FlhE is a bacterial protein associated with the flagellum. The site of interest lies mostly on its beta strands, where hydrophobic side chains sit among charged ones, and extends onto neighbouring loops.

The target sequence: MVMAAAVLLGAFGAVPSVQAGSAAVMMSVESVTIRERGEWYTRKLAIGPAVRDSGLMAPERTRIGAIHWRYHLPSAPGEWQVMLCQASHCALLDARRGKLTLPETILATAPFSLRVYRNGRGVLAPAAQLEDIQLVLEVESLG

The starting design, a 64-residue minibinder: MKKKYVLKVKEYDLGGKEPTYVHYIEVPSNEDLAKKSMEKLKKQLLESGKKRGLRYEFEEMVKQ

Each step makes one or more swaps in the best binder so far, called the reference, and compares the variant with it. The structures are all computed models, so read every effect on binding as a prediction rather than a measurement.

## Step 1: Position 45

Swapping L to Y at position 45, in the binder's helix, is predicted to be beneficial. The leucine only grazes the target's M26 and Q134, whereas the tyrosine rests against M26 and V136. Its larger ring probably reaches a hydrophobic patch that leucine covers poorly. Although the binder's V27 loses a backbone hydrogen bond to target S22, this variant becomes the reference.

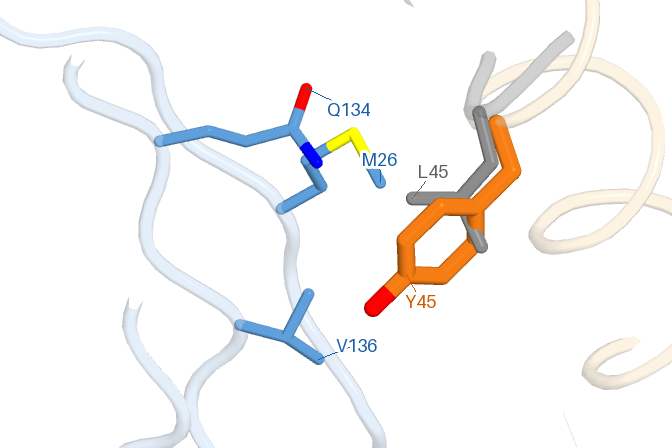
L to Y at position 45, with the old side chain in gray, the new one in orange and target residues M26, Q134 and V136 in blue. Only one of the repeated predictions is pictured each time, with dashes for its possible hydrogen bonds; the discussion ignores those that don't recur across predictions.

## Step 2: Position 52

With R to L at position 52, further along the helix, the design is predicted to bind worse. Both side chains lie against the target's D132, but only arginine can form a salt bridge with it. The binder's Y45 also loses contact with target V136, while its S48 and L54 lose interactions with target R70. The missing charge pair and this wider loosening may both contribute, and the reference stays as it is.

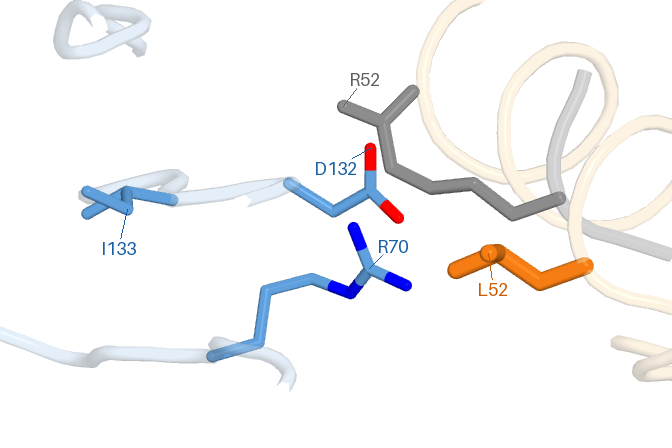
R to L at position 52, with target residues R70, D132 and I133.

## Step 3: Position 23

The modelled interface deteriorates with H to M at position 23, on the binder's second strand. Histidine brushes the target's H68, W69, R97 and G98, and methionine keeps only the faint contact with H68. Elsewhere, binder Y21 gains a hydrogen bond to the backbone of target G98, but binder Y45 and L54 lose their packing against V136 and R70. A flexible chain seems to offer this spot little, and the swap is dropped.

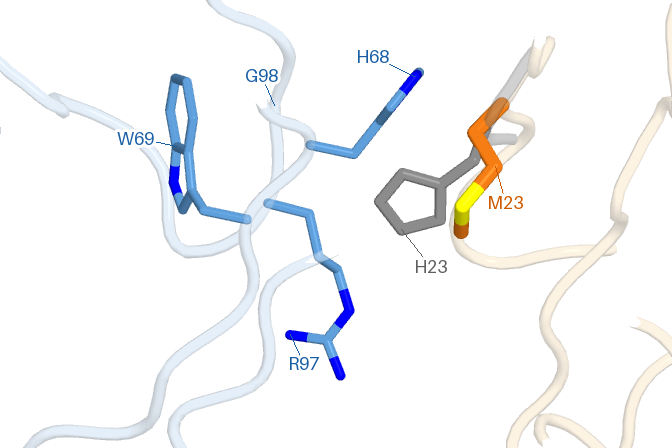
H to M at position 23, beside target residues H68, W69, R97 and G98.

## Step 4: Position 23

The variant with H to F at position 23 is predicted to bind far more weakly. The binder can no longer be placed reliably on the target, so there are no new contacts to explain the result. One possibility is that this largely polar neighbourhood disfavors a ring with no polar atom. The reference keeps its histidine.

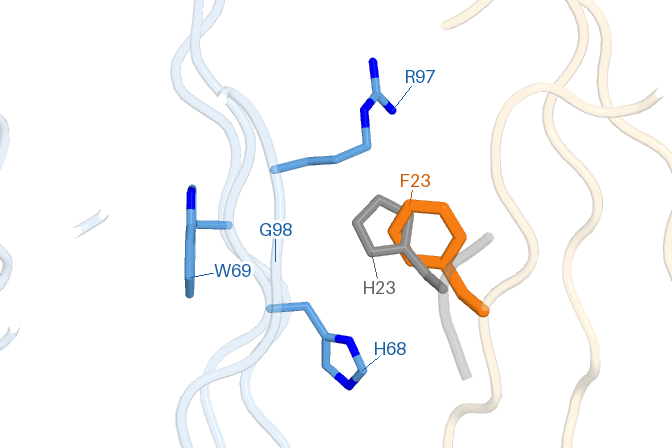
H to F at position 23, with the target's H68, W69, R97 and G98.

## Step 5: Positions 23 and 52

Combining H to W at position 23 with R to L at position 52 improves the modelled interface. Where histidine made only glancing contacts, tryptophan settles against the target's H68, R70 and R97. Binder L52 stays on target D132 without the salt bridge, and binder E11 and L54 lose packing against R97 and R70, respectively.

Because the position 52 swap alone was predicted to be deleterious in step 2, the gain most likely comes from tryptophan. Its broad ring system suits arginine neighbours, and like histidine it has a ring nitrogen, which methionine and phenylalanine lack. Both swaps enter the reference.

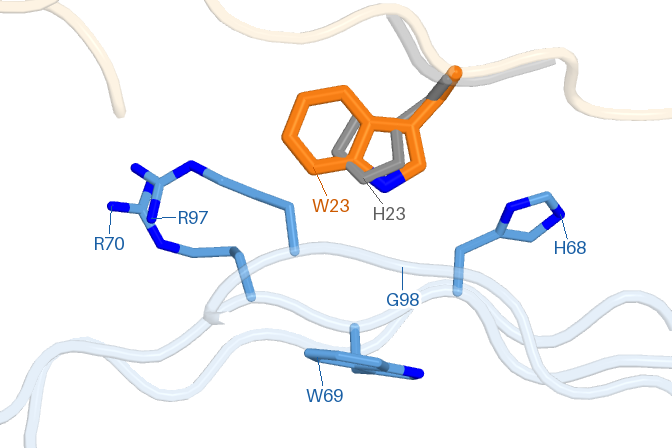
H to W at position 23, among target residues H68, W69, R70, R97 and G98.

## Step 6: Position 45

Changing Y to E at position 45 is predicted to be strongly deleterious. In the reference, the tyrosine leans on the target's M26, while the glutamate variant has no dependable bound arrangement. The likely cause is a negative charge where a ring had covered a hydrophobic side chain. Tyrosine stays.

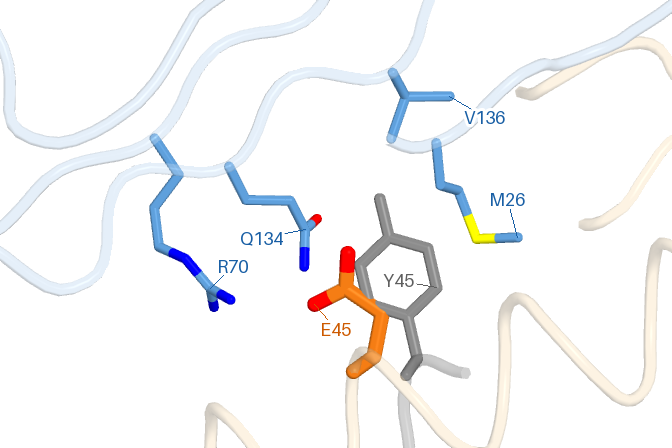
Y to E at position 45, with target residues M26, R70, Q134 and V136.

## Step 7: Position 26

On the binder's second strand, E to I at position 26 is predicted to be neutral. The glutamate sits close to the target's E138, so removing its like charge might seem helpful. Yet both residues touch E138 and make the same backbone hydrogen bond to it, which may matter more than the repulsion. The reference is unchanged.

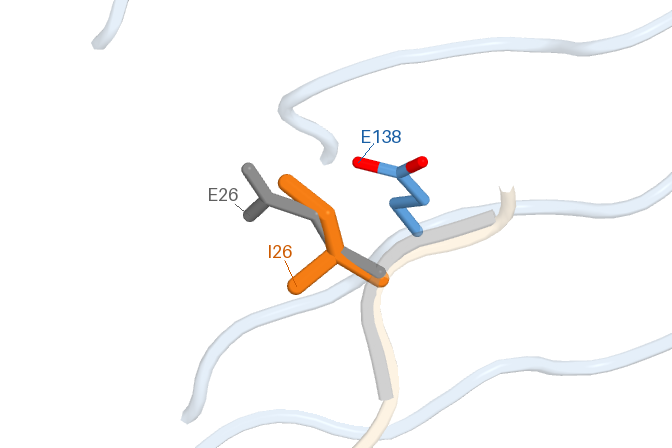
E to I at position 26, next to target residue E138.

## Step 8: Positions 33 and 44

Two helix swaps, L to T at position 33 and Q to W at position 44, leave predicted binding about the same. Position 33 goes from no lasting contact to a light touch on the target's Q19. Tryptophan keeps glutamine's contact with target M26 and adds Q134 and V136. Meanwhile, binder L41 gains contact with M26 and V136, but binder Y45 loses M26. The helix may simply be sharing out the same patch differently, and neither swap is kept.

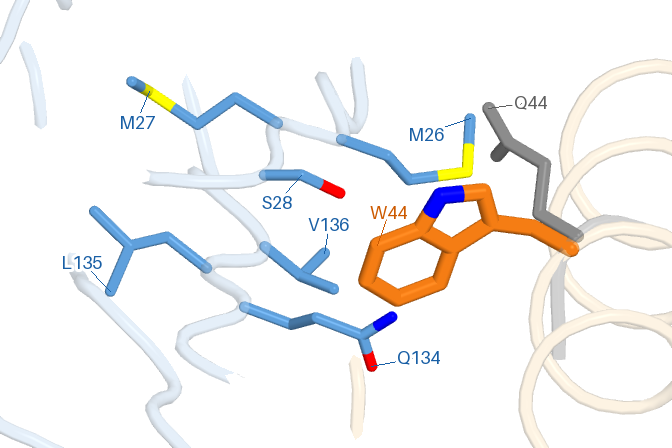
Q to W at position 44, with target residues including M26, Q134 and V136.

## Step 9: Positions 21 and 52

With Y to N at position 21 and L to R at position 52, the design is predicted to bind much worse. The reference sets Y21 against the target's R97 and L52 against its D132, but the variant finds no convincing placement. Arginine was preferred at position 52 in step 2, so suspicion falls on the loss of the tyrosine ring, although this pair cannot separate the effects. Both swaps are discarded.

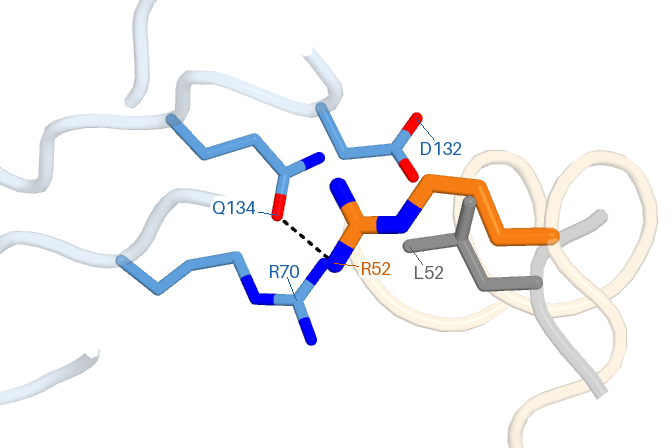
L to R at position 52, with target residues R70, D132 and Q134.

## Step 10: Position 54

Swapping L to F at position 54, on the binder's third strand, makes little difference to the modelled interface. Either side chain merely skims the target's R70 and R97. An aromatic ring can pair well with arginine, but this one apparently does not come close enough. The reference retains leucine.

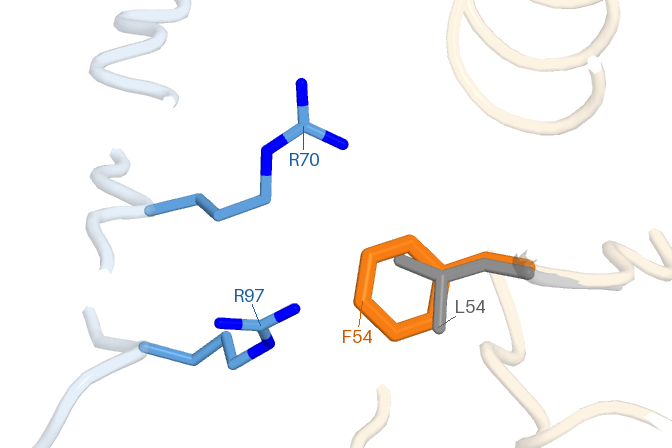
L to F at position 54, with target residues R70 and R97.

## Step 11: Position 38

After M to F at position 38, in the helix, the binder is predicted to bind more tightly. Methionine has no consistent contact with the target, and phenylalanine only just reaches its A24.

The larger changes occur elsewhere. Binder K2 gains a salt bridge with target E140, and binder V27 closes onto S22 and A23. Binder E26 no longer presses against the like-charged E138, while binder P28 loses contact with A23. The ring may therefore act indirectly, adjusting how the binder sits. This variant becomes the reference.

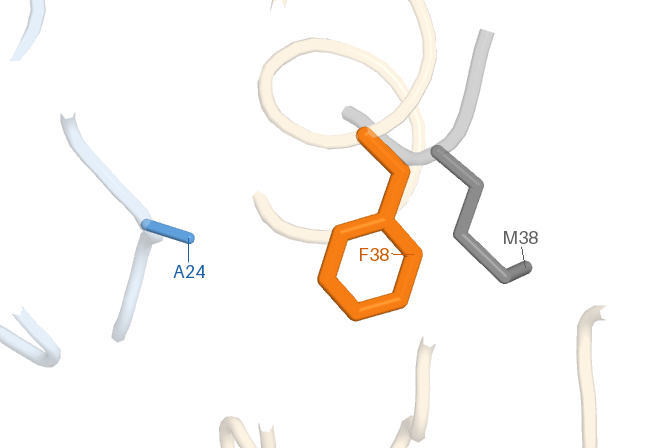
M to F at position 38, with target residue A24.

## Step 12: Positions 30 and 33

Together, N to K at position 30 and L to N at position 33 are predicted to be neutral. In a binder loop, N30 hydrogen bonds to the backbone of target A20, whereas lysine finds no regular partner. Binder L33 nestles against the target's G21, S22 and L56, and asparagine only brushes the first two. A new contact between binder L41 and target A24 may compensate, or the lost contacts may count for little. Neither swap is adopted.

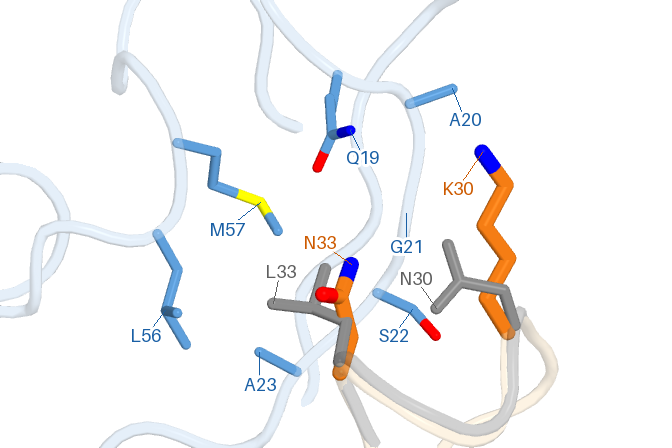
L to N at position 33 and N to K at position 30, with target residues including A20, G21, S22 and L56.

## Step 13: Positions 29 and 52

The modelled interface holds steady with S to Q at position 29 and L to Y at position 52. The serine touches the target's S22 and hydrogen bonds to its backbone, while glutamine bonds to target E140 instead. Tyrosine lies against target D132, as leucine does. This looks like an even trade, and the reference stands.

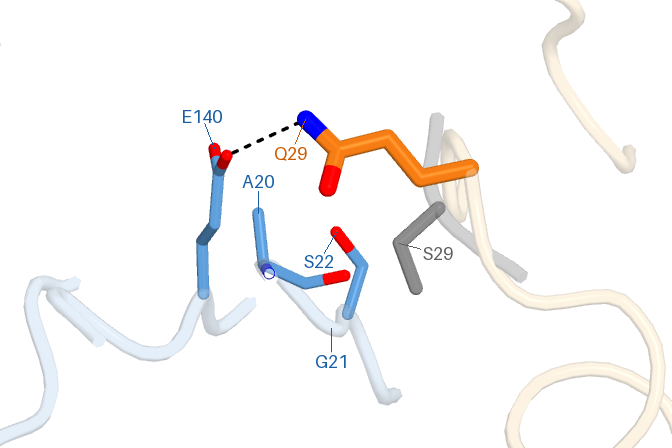
S to Q at position 29, with target residues A20, G21, S22 and E140.

## Step 14: Positions 11 and 26

Pairing E to P at position 11 with E to W at position 26 is predicted to be highly deleterious. In the reference, binder E11 forms salt bridges with the target's R70 and R97, and binder E26 makes a backbone hydrogen bond to E138. The variant yields no trustworthy model of the complex. Proline removes the charge and could disrupt the first strand, while tryptophan could crowd the second. Either or both may be responsible, and neither is kept.

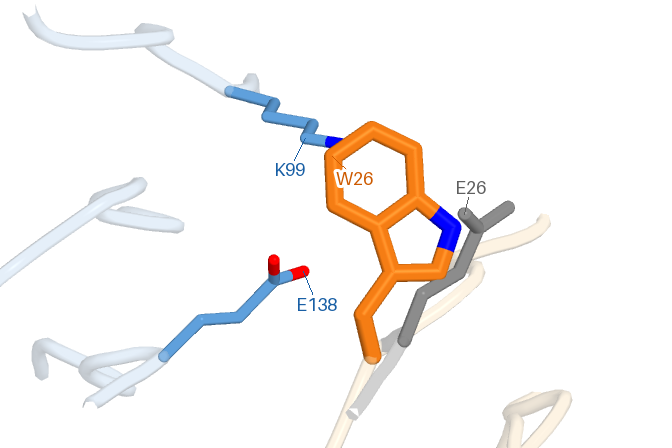
E to W at position 26, with the variant laid onto the earlier design's pose beside target residues K99 and E138.

## Step 15: Positions 29 and 36

A design with S to L at position 29 and K to W at position 36 is predicted to bind about as well as the reference. Leucine gives up serine's contacts with target S22. Tryptophan keeps lysine's contact with target L56, spreads over F12, A14, V15 and P16, and hydrogen bonds to the backbone of A14. Binder L33 also gains target A23, while binder V27 loses A24. The gains and losses may cancel, though the contacts alone do not show why the extra packing brings no net benefit. The pair is set aside.

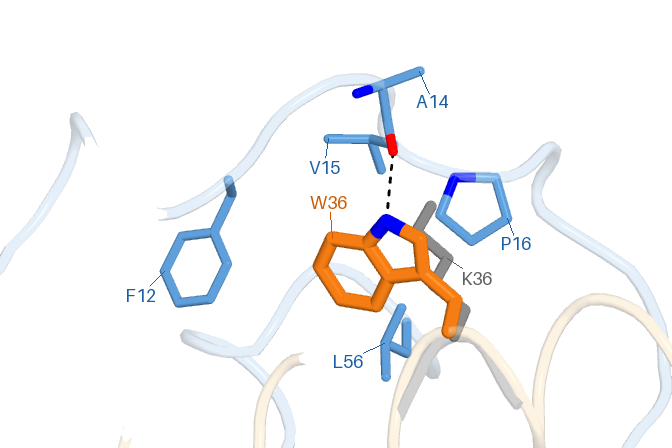
K to W at position 36, with the old binder laid onto the new pose and target residues F12, A14, V15, P16 and L56.

## Step 16: Position 45

The modelled interface deteriorates sharply with Y to H at position 45. Tyrosine spans the target's M26 and V136, but histidine reaches only M26. The salt bridge from binder K2 to target E140 disappears too, as does the hydrogen bond from binder Y56 to target R70. A smaller, more polar ring seems unable to cover this patch, in keeping with the results for leucine and glutamate. The reference keeps tyrosine.

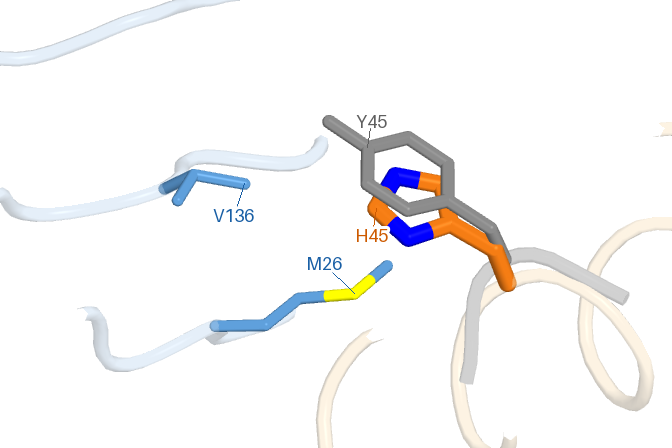
Y to H at position 45, with target residues M26 and V136.

## The resulting design

The best design is the one from step 11, which is predicted to bind far better than the start. It carries H to W at position 23, M to F at position 38, L to Y at position 45 and R to L at position 52.

Its sequence: MKKKYVLKVKEYDLGGKEPTYVWYIEVPSNEDLAKKSFEKLKKQYLESGKKLGLRYEFEEMVKQ

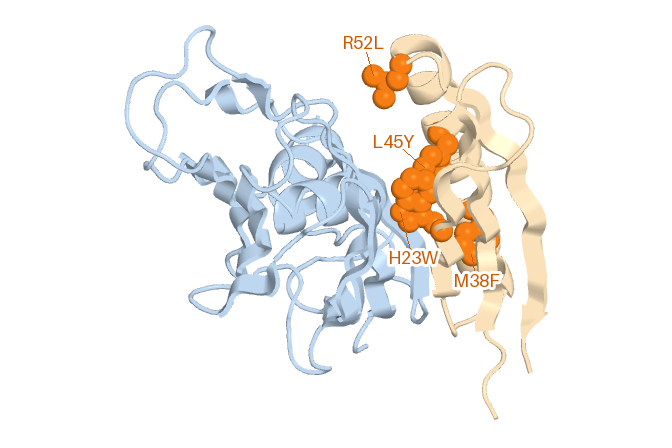
The whole final complex, with the target in pale blue, the binder in pale orange and the side chains that differ from the start as orange spheres.

## What FlhE wants from a binder

The predictions favor two large aromatic side chains on the binder: tyrosine at position 45, covering the target's M26 and V136, and tryptophan at position 23, against its H68, R70 and R97. Binder I25, L41 and Q44 add packing around the hydrophobic patch. The two target arginines are further met by an acid at position 11, a ring at 21 and hydrogen-bonding hydroxyls at 48 and 56. Phenylalanine is favored at position 38, probably for an indirect effect, and the backbone at position 26 links to target E138. Leucine at position 52 came along with the tryptophan and has no demonstrated benefit of its own.

The predictions argue against glutamate or histidine at position 45, and methionine or phenylalanine at 23. They also suggest caution about removing the binder's Y21, or introducing proline at 11 or tryptophan at 26, although those swaps were only seen in pairs. The variants involving positions 29, 30, 33, 36, 44 and 54 leave predicted binding about the same, even when they add contacts. In these models, a large ring pays off only in particular places.